Mutating an antibody Fv against an ArsR-type helix-turn-helix protein

The surface this antibody covers is a stretch of beta strand with its neighbouring loops and the edge of a helix, where exposed aromatic side chains lie beside charged ones. It belongs to an HTH arsR-type domain-containing protein from Actinomycetes. All structures and binding effects here come from computation, and none has been measured.

Target sequence: MAAAFKALSDPVRVRLLSLIASHPGGEAYVNTLSSAFDLTGPTISHHLRVLRNAGLIDCERRGTWVFYWVIPSALERLSAVLNVPAKTVP

Starting Fv: VH: QVQLQQSGPELVRPGVSVKISCKGSGYDFKYFLMHWVKQSHAESLEWIGVILPEIGDANYNQKFKDKATMTVDISSSTAYLELARLTSEDSAIYYCARELTRRFGFAYWGQGTLVTVSS VL: DIVMTQTPKFLLVSAGDKVTITCKASQSIEDYLTWYQQKPGQSPKLLIYYASTRNTGVPDRFTGSGYGTDFTFTISTVQAEDLAVYFCQQLKYDPVTFGGGTKVEIK

Predicted complex (target, then binder):
Amino acid sequence: MAAAFKALSDPVRVRLLSLIASHPGGEAYVNTLSSAFDLTGPTISHHLRVLRNAGLIDCERRGTWVFYWVIPSALERLSAVLNVPAKTVP
Amino acid sequence: QVQLQQSGPELVRPGVSVKISCKGSGYDFKYFLMHWVKQSHAESLEWIGVILPEIGDANYNQKFKDKATMTVDISSSTAYLELARLTSEDSAIYYCARELTRRFGFAYWGQGTLVTVSS
Amino acid sequence: DIVMTQTPKFLLVSAGDKVTITCKASQSIEDYLTWYQQKPGQSPKLLIYYASTRNTGVPDRFTGSGYGTDFTFTISTVQAEDLAVYFCQQLKYDPVTFGGGTKVEIK
Repeated sequence: MAAAFKALSDPVRVRLLSLIASHPGGEAYVNTLSSAFDLTGPTISHHLRVLRNAGLIDCERRGTWVFYWVIPSALERLSAVLNVPAKTVP
Repeated sequence: QVQLQQSGPELVRPGVSVKISCKGSGYDFKYFLMHWVKQSHAESLEWIGVILPEIGDANYNQKFKDKATMTVDISSSTAYLELARLTSEDSAIYYCARELTRRFGFAYWGQGTLVTVSS
Repeated sequence: DIVMTQTPKFLLVSAGDKVTITCKASQSIEDYLTWYQQKPGQSPKLLIYYASTRNTGVPDRFTGSGYGTDFTFTISTVQAEDLAVYFCQQLKYDPVTFGGGTKVEIK
């Protein structure tokens, strides 16, 4: 769990996770993700590797294509940690 | 609602080419893989290949690499399968199909296009 | 190429019977196994993906199980409308390959 929050301490990685999660069909081709940033391909690949090593996303190669998706159970676990009843905190 | 509408049946002579179409509607065509499948008879389904419309790039089953060409036109949300140098072995029903999502299976199928090759 | 060996090729059963169809992959495909139903004159319909997950709207009588190389598809209480050819499909490796089909008829 701490590794997941550490992976999300970078604004690029938060945006990447959001883009992957919201992508039509639930899978994002890597070049689509890269084009959303003014960053180099190797830089984006590094961020994707950090997110994957933290268990937040996974990927699959289909021929020359690489697609990324969010691991649903990882989001469920993060949501459970952050769930605070509204009326308990003035 | 996702729909895949294929072009009508083709009756052709050996040696010519045919190009069949598959129009996708009810979803964002650009971002979903499109597959093509050949059915020679009731118990024979063969995968031809898959195309990624976003970039127009395709991965082919080696068996069909010299027979089939897959293309797309994103502006019309239409995928195409061209079959070259037809023989009687190419007579079949050809389907386009879209995955549910990544490798979950083909949730959406066109109605099929019958190609009949006769002398 | 991954060979999908589907058995049996043909079943003749009564309404209410249990139907069992198996697929064996020539190497492990983990759980990347899909089951289709194709009624006469229709396109295939996706019933089960990831070996055991029913697609939306698929009745509870259709179930799947397995992992690795050995997979089972079951219709717990077959109905007249289940007359079809059933196919398994592996999606782990290209080329994607299908089983040879099982024709189910209801007497």

Numbering runs sequentially along each chain, so it need not match antibody conventions. Each round mutates the template, meaning the best design so far, and is compared with it.

At the start, the heavy chain holds the interface. CDR-H1 rests on the target's H23 to G25 loop, CDR-H2 gathers around target Y29, W65 and F67, and CDR-H3 reaches target E27, E60, R62 and W69.

Round 1. When heavy-chain R103→G and light-chain N55→H are introduced, the predicted complex is weaker. The arginine packs against target E60 and R62 and forms a salt bridge with E60, while the light-chain asparagine has no lasting contact. Glycine removes both reach and charge, a plausible cause, but the variant cannot be placed reliably and the two mutations are not separated. Neither is kept.

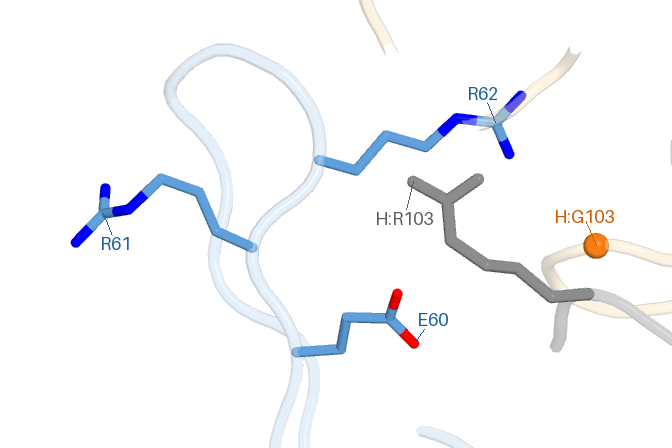
Heavy-chain R103→G near target E60, R61 and R62, with the old side chain gray, the new one orange and target residues blue. Throughout, dashed lines are the polar contacts of just the one model drawn; the text goes by what most predictions agree on, which may be fewer bonds.

Round 2. In this binder, heavy-chain F32→W with heavy-chain R103→W is predicted to reduce binding. F32 lies against target G25, where a larger ring may not fit, and tryptophan at 103 cannot pair with the charge of target E60. No dependable binding mode emerges to test either idea, and the template stands.

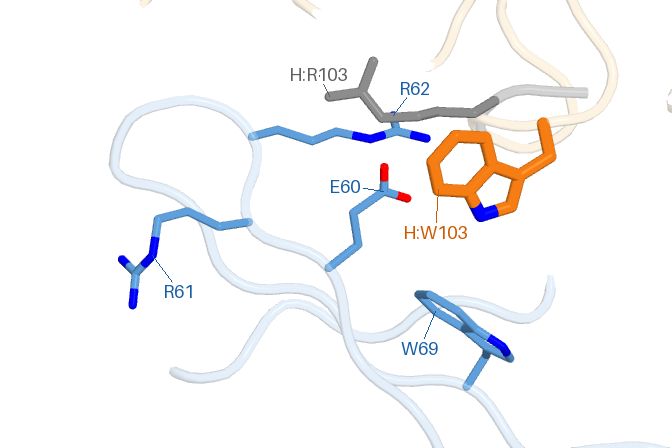
Heavy-chain R103→W laid onto the earlier design's pose, with target E60, R61, R62 and W69.

Round 3. The predicted consequence of heavy-chain I55→R with light-chain D94→F is strengthened binding. The arginine retains isoleucine's packing on target Y29 and adds a hydrogen bond to it. In CDR-L3, an aspartate with no regular partner becomes a ring lying against target R62 and G63, and aromatic faces generally suit arginine side chains. Heavy-chain N59 also gains hydrogen bonds to target T64. Either mutation could be responsible, and both enter the template.

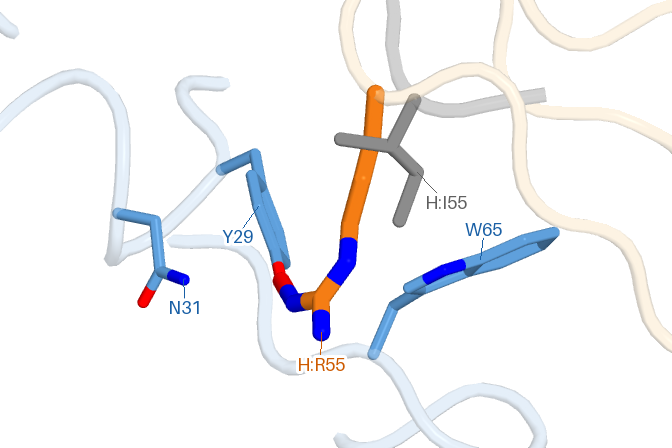
Heavy-chain I55→R with target Y29, N31 and W65.

Round 4. With heavy-chain R103→Y, the modelled complex is weaker. The salt bridge to target E60 disappears, and tyrosine finds no stable contact in its place. This lone mutation suggests that the long, flexible cation reaches that patch in a way a stiff ring cannot. The arginine stays.

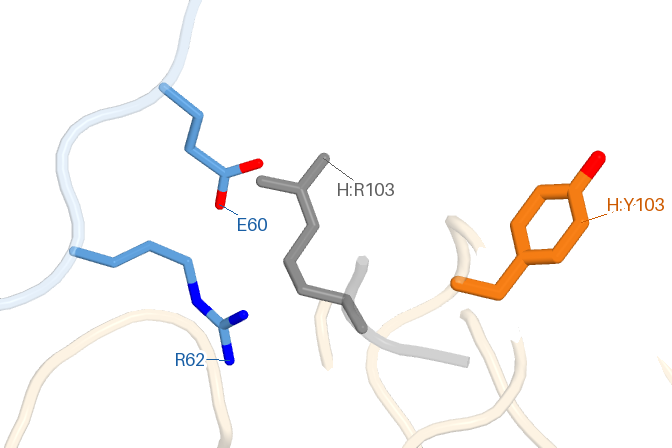
Heavy-chain R103→Y with target E60 and R62.

Round 5. Heavy-chain Y31→R together with light-chain F94→Y lowers predicted binding. At 31, tyrosine covers target H23 and P24, whereas arginine reaches only P24. At 94, tyrosine keeps the R62 and G63 contacts and adds target W65. Heavy-chain F32 also comes away from target G25, so a looser CDR-H1 is one possible explanation, though the new hydroxyl could contribute. Both are dropped.

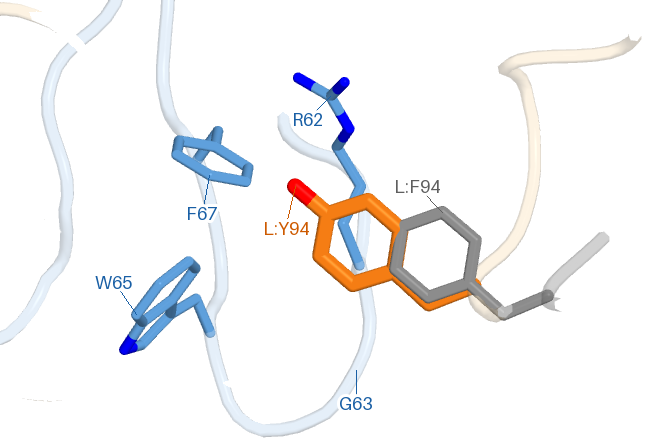
Light-chain F94→Y with target R62, G63, W65 and F67.

Round 6. The expected consequence of light-chain L91→Y is roughly preserved binding. Leucine and tyrosine alike only graze target R62, so the added ring seems to find little to work with. The template keeps leucine.

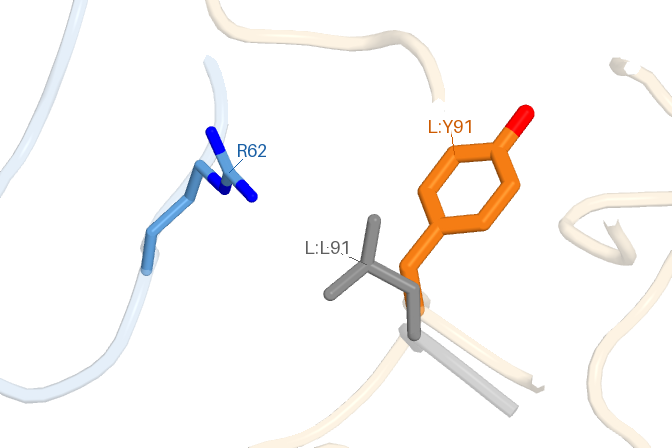
Light-chain L91→Y beside target R62.

Round 7. When heavy-chain T101→I and R102→K go in, the predicted complex is much weaker. T101 only brushes target G25, but R102 packs on target E27 and W69 and salt-bridges to E27. Lysine retains the charge without the flat guanidinium group, which may matter beside a tryptophan. The bulkier isoleucine could also be at fault, and the variant's placement is too uncertain to tell. The pair is discarded.

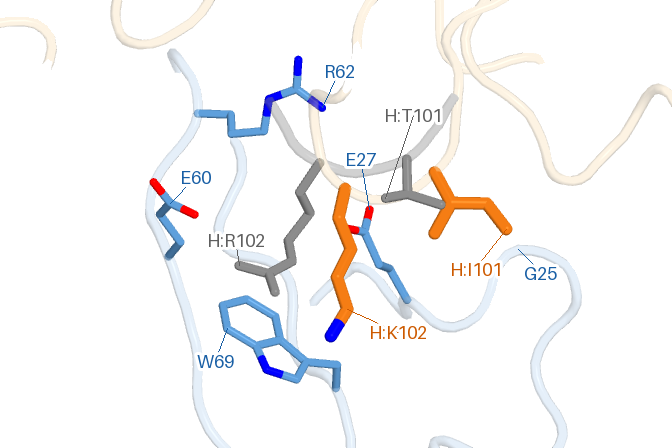
Heavy-chain T101→I and R102→K with target G25, E27, E60, R62 and W69.

Round 8. In this binder, heavy-chain L52→I with R103→G sharply reduces predicted binding. L52 nestles among target Y29, W65 and F67, where isoleucine's branch near the backbone could spoil the fit. However, the salt bridge from 103 to target E60 goes too, and there is no trustworthy model to apportion the loss. The template is unchanged.

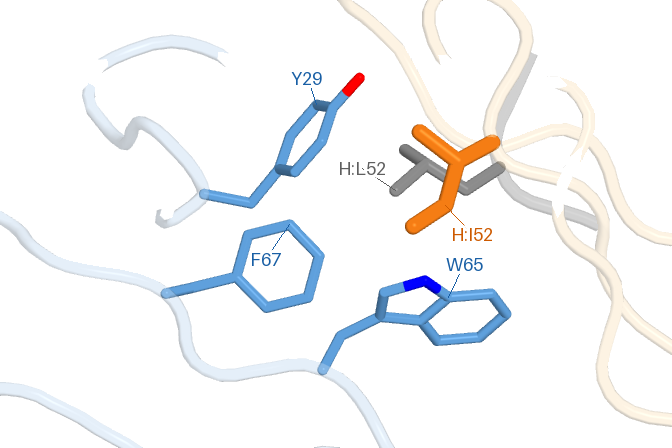
Heavy-chain L52→I with target Y29, W65 and F67.

Round 9. The computed consequence of heavy-chain L52→E with light-chain L91→G is weakened binding. The glutamate hydrogen-bonds to target Y29 and still touches W65 but loses F67, while the glycine backbone bonds to target R62. The whole binder shifts, giving up the hydrogen bond from heavy-chain E54 to target T32. The new polar contacts may not repay the cost of placing a charge among aromatic rings. Neither mutation is retained.

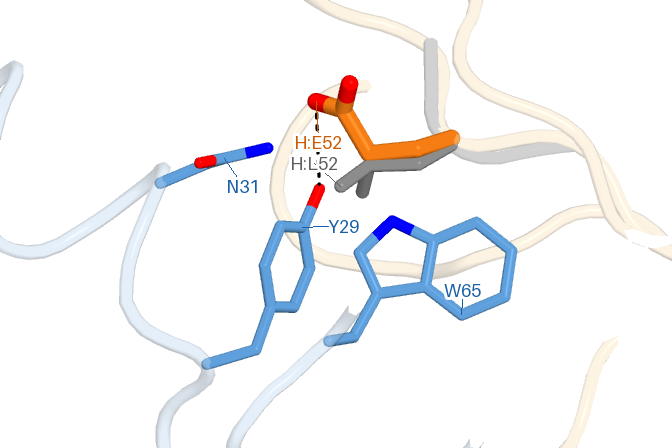
Heavy-chain L52→E with target Y29, N31 and W65, the old binder laid onto the new pose.

Round 10. With heavy-chain R102→G alone, the complex is predicted to be far weaker. Glycine can supply neither the salt bridge to target E27 nor the packing on W69, and it may also loosen CDR-H3. No convincing binding mode remains, which points to this arginine as an anchor. It stays.

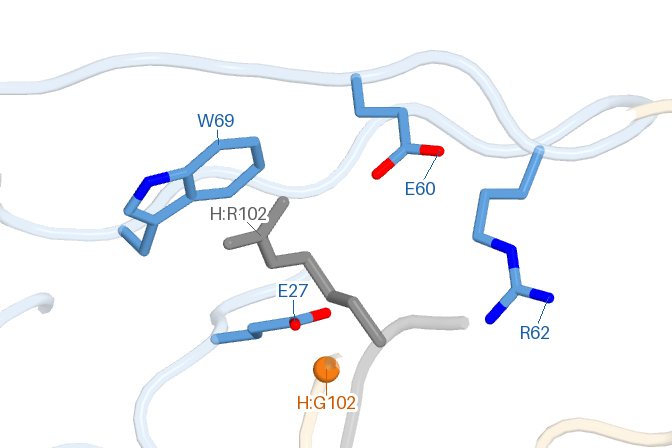
Heavy-chain R102→G laid onto the earlier design's pose, with target E27, E60, R62 and W69.

Round 11. Heavy-chain D57→W combined with R103→N greatly reduces modelled binding. D57 packs against target W65 and hydrogen-bonds to it, a role that a bulky indole is unlikely to reproduce. Asparagine at 103 is shorter than arginine and has no charge to offer target E60. The variant cannot be positioned with confidence, and both mutations are set aside.

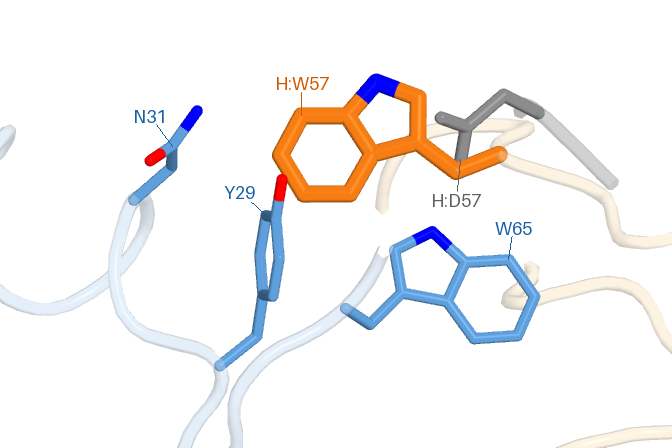
Heavy-chain D57→W laid onto the earlier design's pose, with target Y29, N31 and W65.

Round 12. The predicted consequence of heavy-chain D57→A is weakened binding. Alanine loses the hydrogen bond to target W65 and hardly reaches the ring. Since a small residue also fares poorly here, the aspartate probably contributes something specific, as an acceptor for the indole NH. It remains in the template.

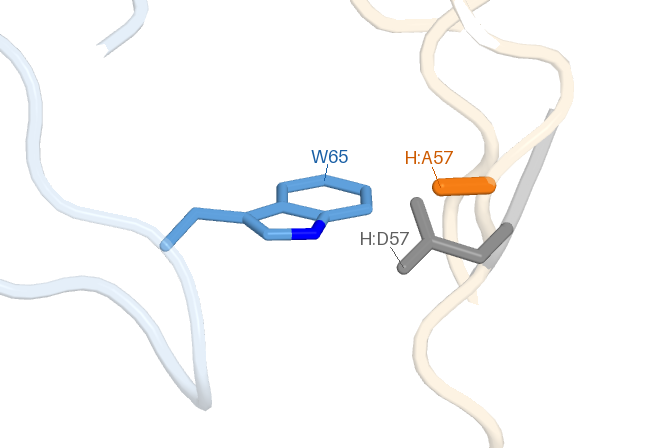
Heavy-chain D57→A beside target W65.

Round 13. When heavy-chain T101→P is introduced, the predicted complex is tighter. Where threonine skims target G25, proline packs against both G25 and E27, and its ring may steady CDR-H3 in a useful shape. Light-chain Y32 gains a hydrogen bond to target E60. The improvement comes even though heavy-chain E99 loses its salt bridge to target R62 and heavy-chain R102 loses its packing on E27. Proline joins the template.

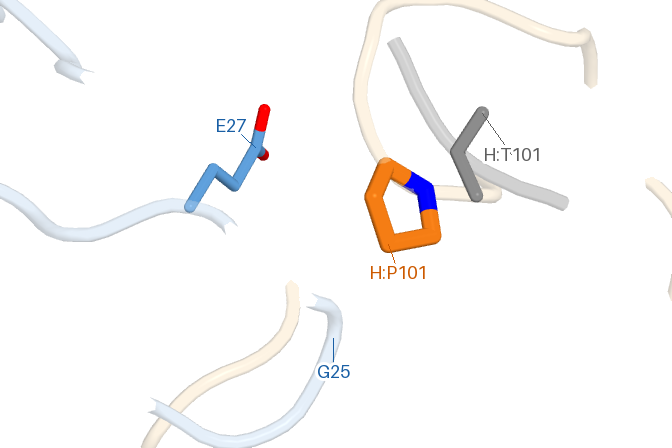
Heavy-chain T101→P with target G25 and E27.

Round 14. In this binder, heavy-chain D28→A leaves predicted binding about the same. Alanine packs on target P24, which aspartate only grazes. The salt bridge from heavy-chain E99 to target R62 returns while the bond from light-chain Y32 to target E60 goes, so the changes may offset one another. The mutation is not adopted.

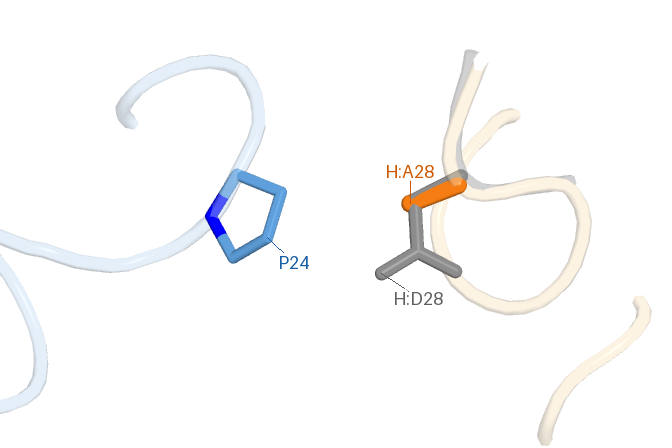
Heavy-chain D28→A beside target P24.

Round 15. The expected consequence of heavy-chain R55→I with light-chain N55→H is strengthened binding. The restored isoleucine packs on target Y29 without arginine's hydrogen bond, and light-chain 55 has no persistent contact as either residue. The contacts do not explain the gain. It does suggest that the bond to Y29 is dispensable and that light-chain F94 may account for round 3, though neither point is tested alone. Both mutations are carried forward.

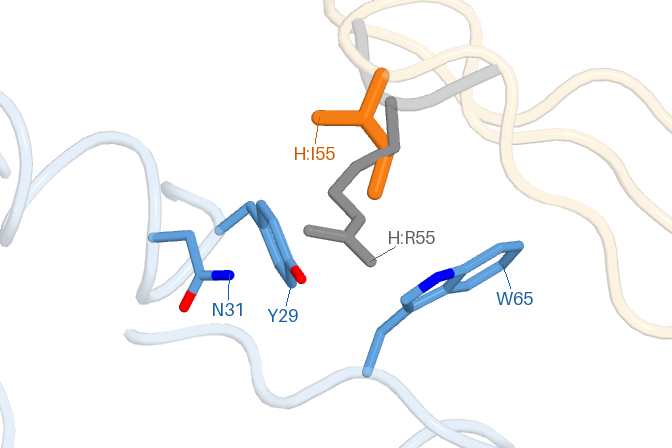
Heavy-chain R55→I with target Y29, N31 and W65.

Round 16. With heavy-chain L52→K, the modelled complex is much weaker. Lysine still lies against target Y29 and W65 but misses F67, and heavy-chain N59 loses a hydrogen bond to target T64. Taken with round 9, this suggests that the aromatic cluster prefers a snug hydrophobic side chain to a charge of either sign. Leucine stays.

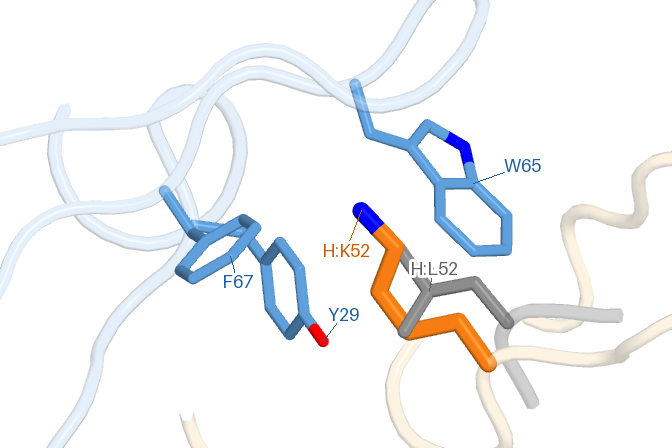
Heavy-chain L52→K with target Y29, W65 and F67.

Round 17. Heavy-chain D28→A paired with light-chain D31→N does not appreciably alter predicted binding. Alanine again settles against target P24, and light-chain 31 stays clear of the target before and after. Both positions look peripheral, and the template is left as it is.

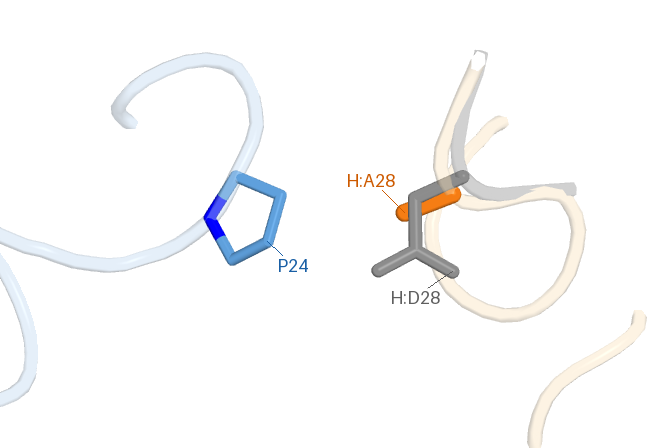
Heavy-chain D28→A next to target P24.

Round 18. The computed consequence of heavy-chain R103→W is weakened binding. Tryptophan keeps the packing on target R62 and removes a close approach of like charges, but it loses target E60. In this template the arginine packs on E60 without a clear salt bridge, so its reach may count as well as its charge. The mutation is not kept.

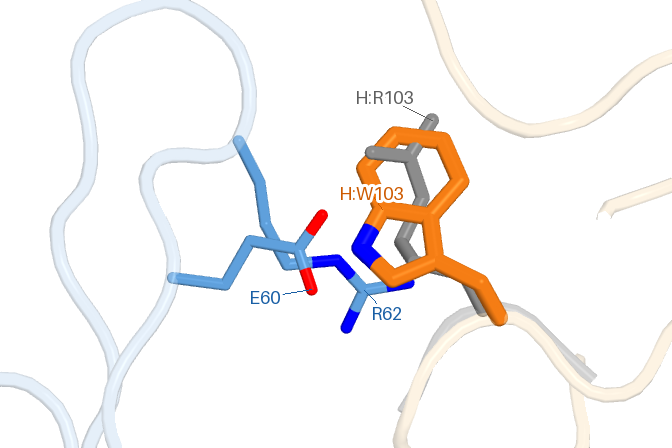
Heavy-chain R103→W with target E60 and R62.

The best design overall is the round 15 template, which differs from the start by heavy-chain T101→P and light-chain N55→H and D94→F. It is predicted to bind far better than the starting Fv, with moderate confidence in the modelled interface.

Final Fv: VH: QVQLQQSGPELVRPGVSVKISCKGSGYDFKYFLMHWVKQSHAESLEWIGVILPEIGDANYNQKFKDKATMTVDISSSTAYLELARLTSEDSAIYYCARELPRRFGFAYWGQGTLVTVSS VL: DIVMTQTPKFLLVSAGDKVTITCKASQSIEDYLTWYQQKPGQSPKLLIYYASTRHTGVPDRFTGSGYGTDFTFTISTVQAEDLAVYFCQQLKYFPVTFGGGTKVEIK

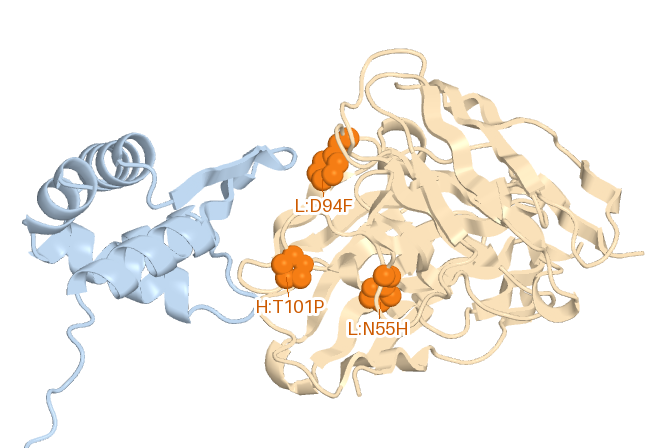
The whole final complex, with the target pale blue, the binder pale orange and side chains that differ from the start as orange spheres.

So what does this target want? On its Y29, W65 and F67 cluster, the predictions favor leucine at heavy-chain 52, supported by hydrophobic heavy-chain L33, V50 and I55, with heavy-chain D57 hydrogen-bonding to W65. In CDR-H3 they favor proline at 101 against target G25 and E27, arginine at 102 by target E27 and W69, and arginine at 103 by target E60. More tentatively, since these are only tested in pairs, they favor phenylalanine at light-chain 94 over target R62 and G63, and keeping heavy-chain Y31 and F32 on the target's H23 to G25 loop.

The predictions argue against a charge at heavy-chain 52, stripping the side chain from heavy-chain 57 or 102, and swapping heavy-chain R103 for an aromatic residue. They show little to gain from the mutations tried at heavy-chain 28 or light-chain 31 and 91, and an extra hydrogen bond or salt bridge does not by itself signal tighter predicted binding.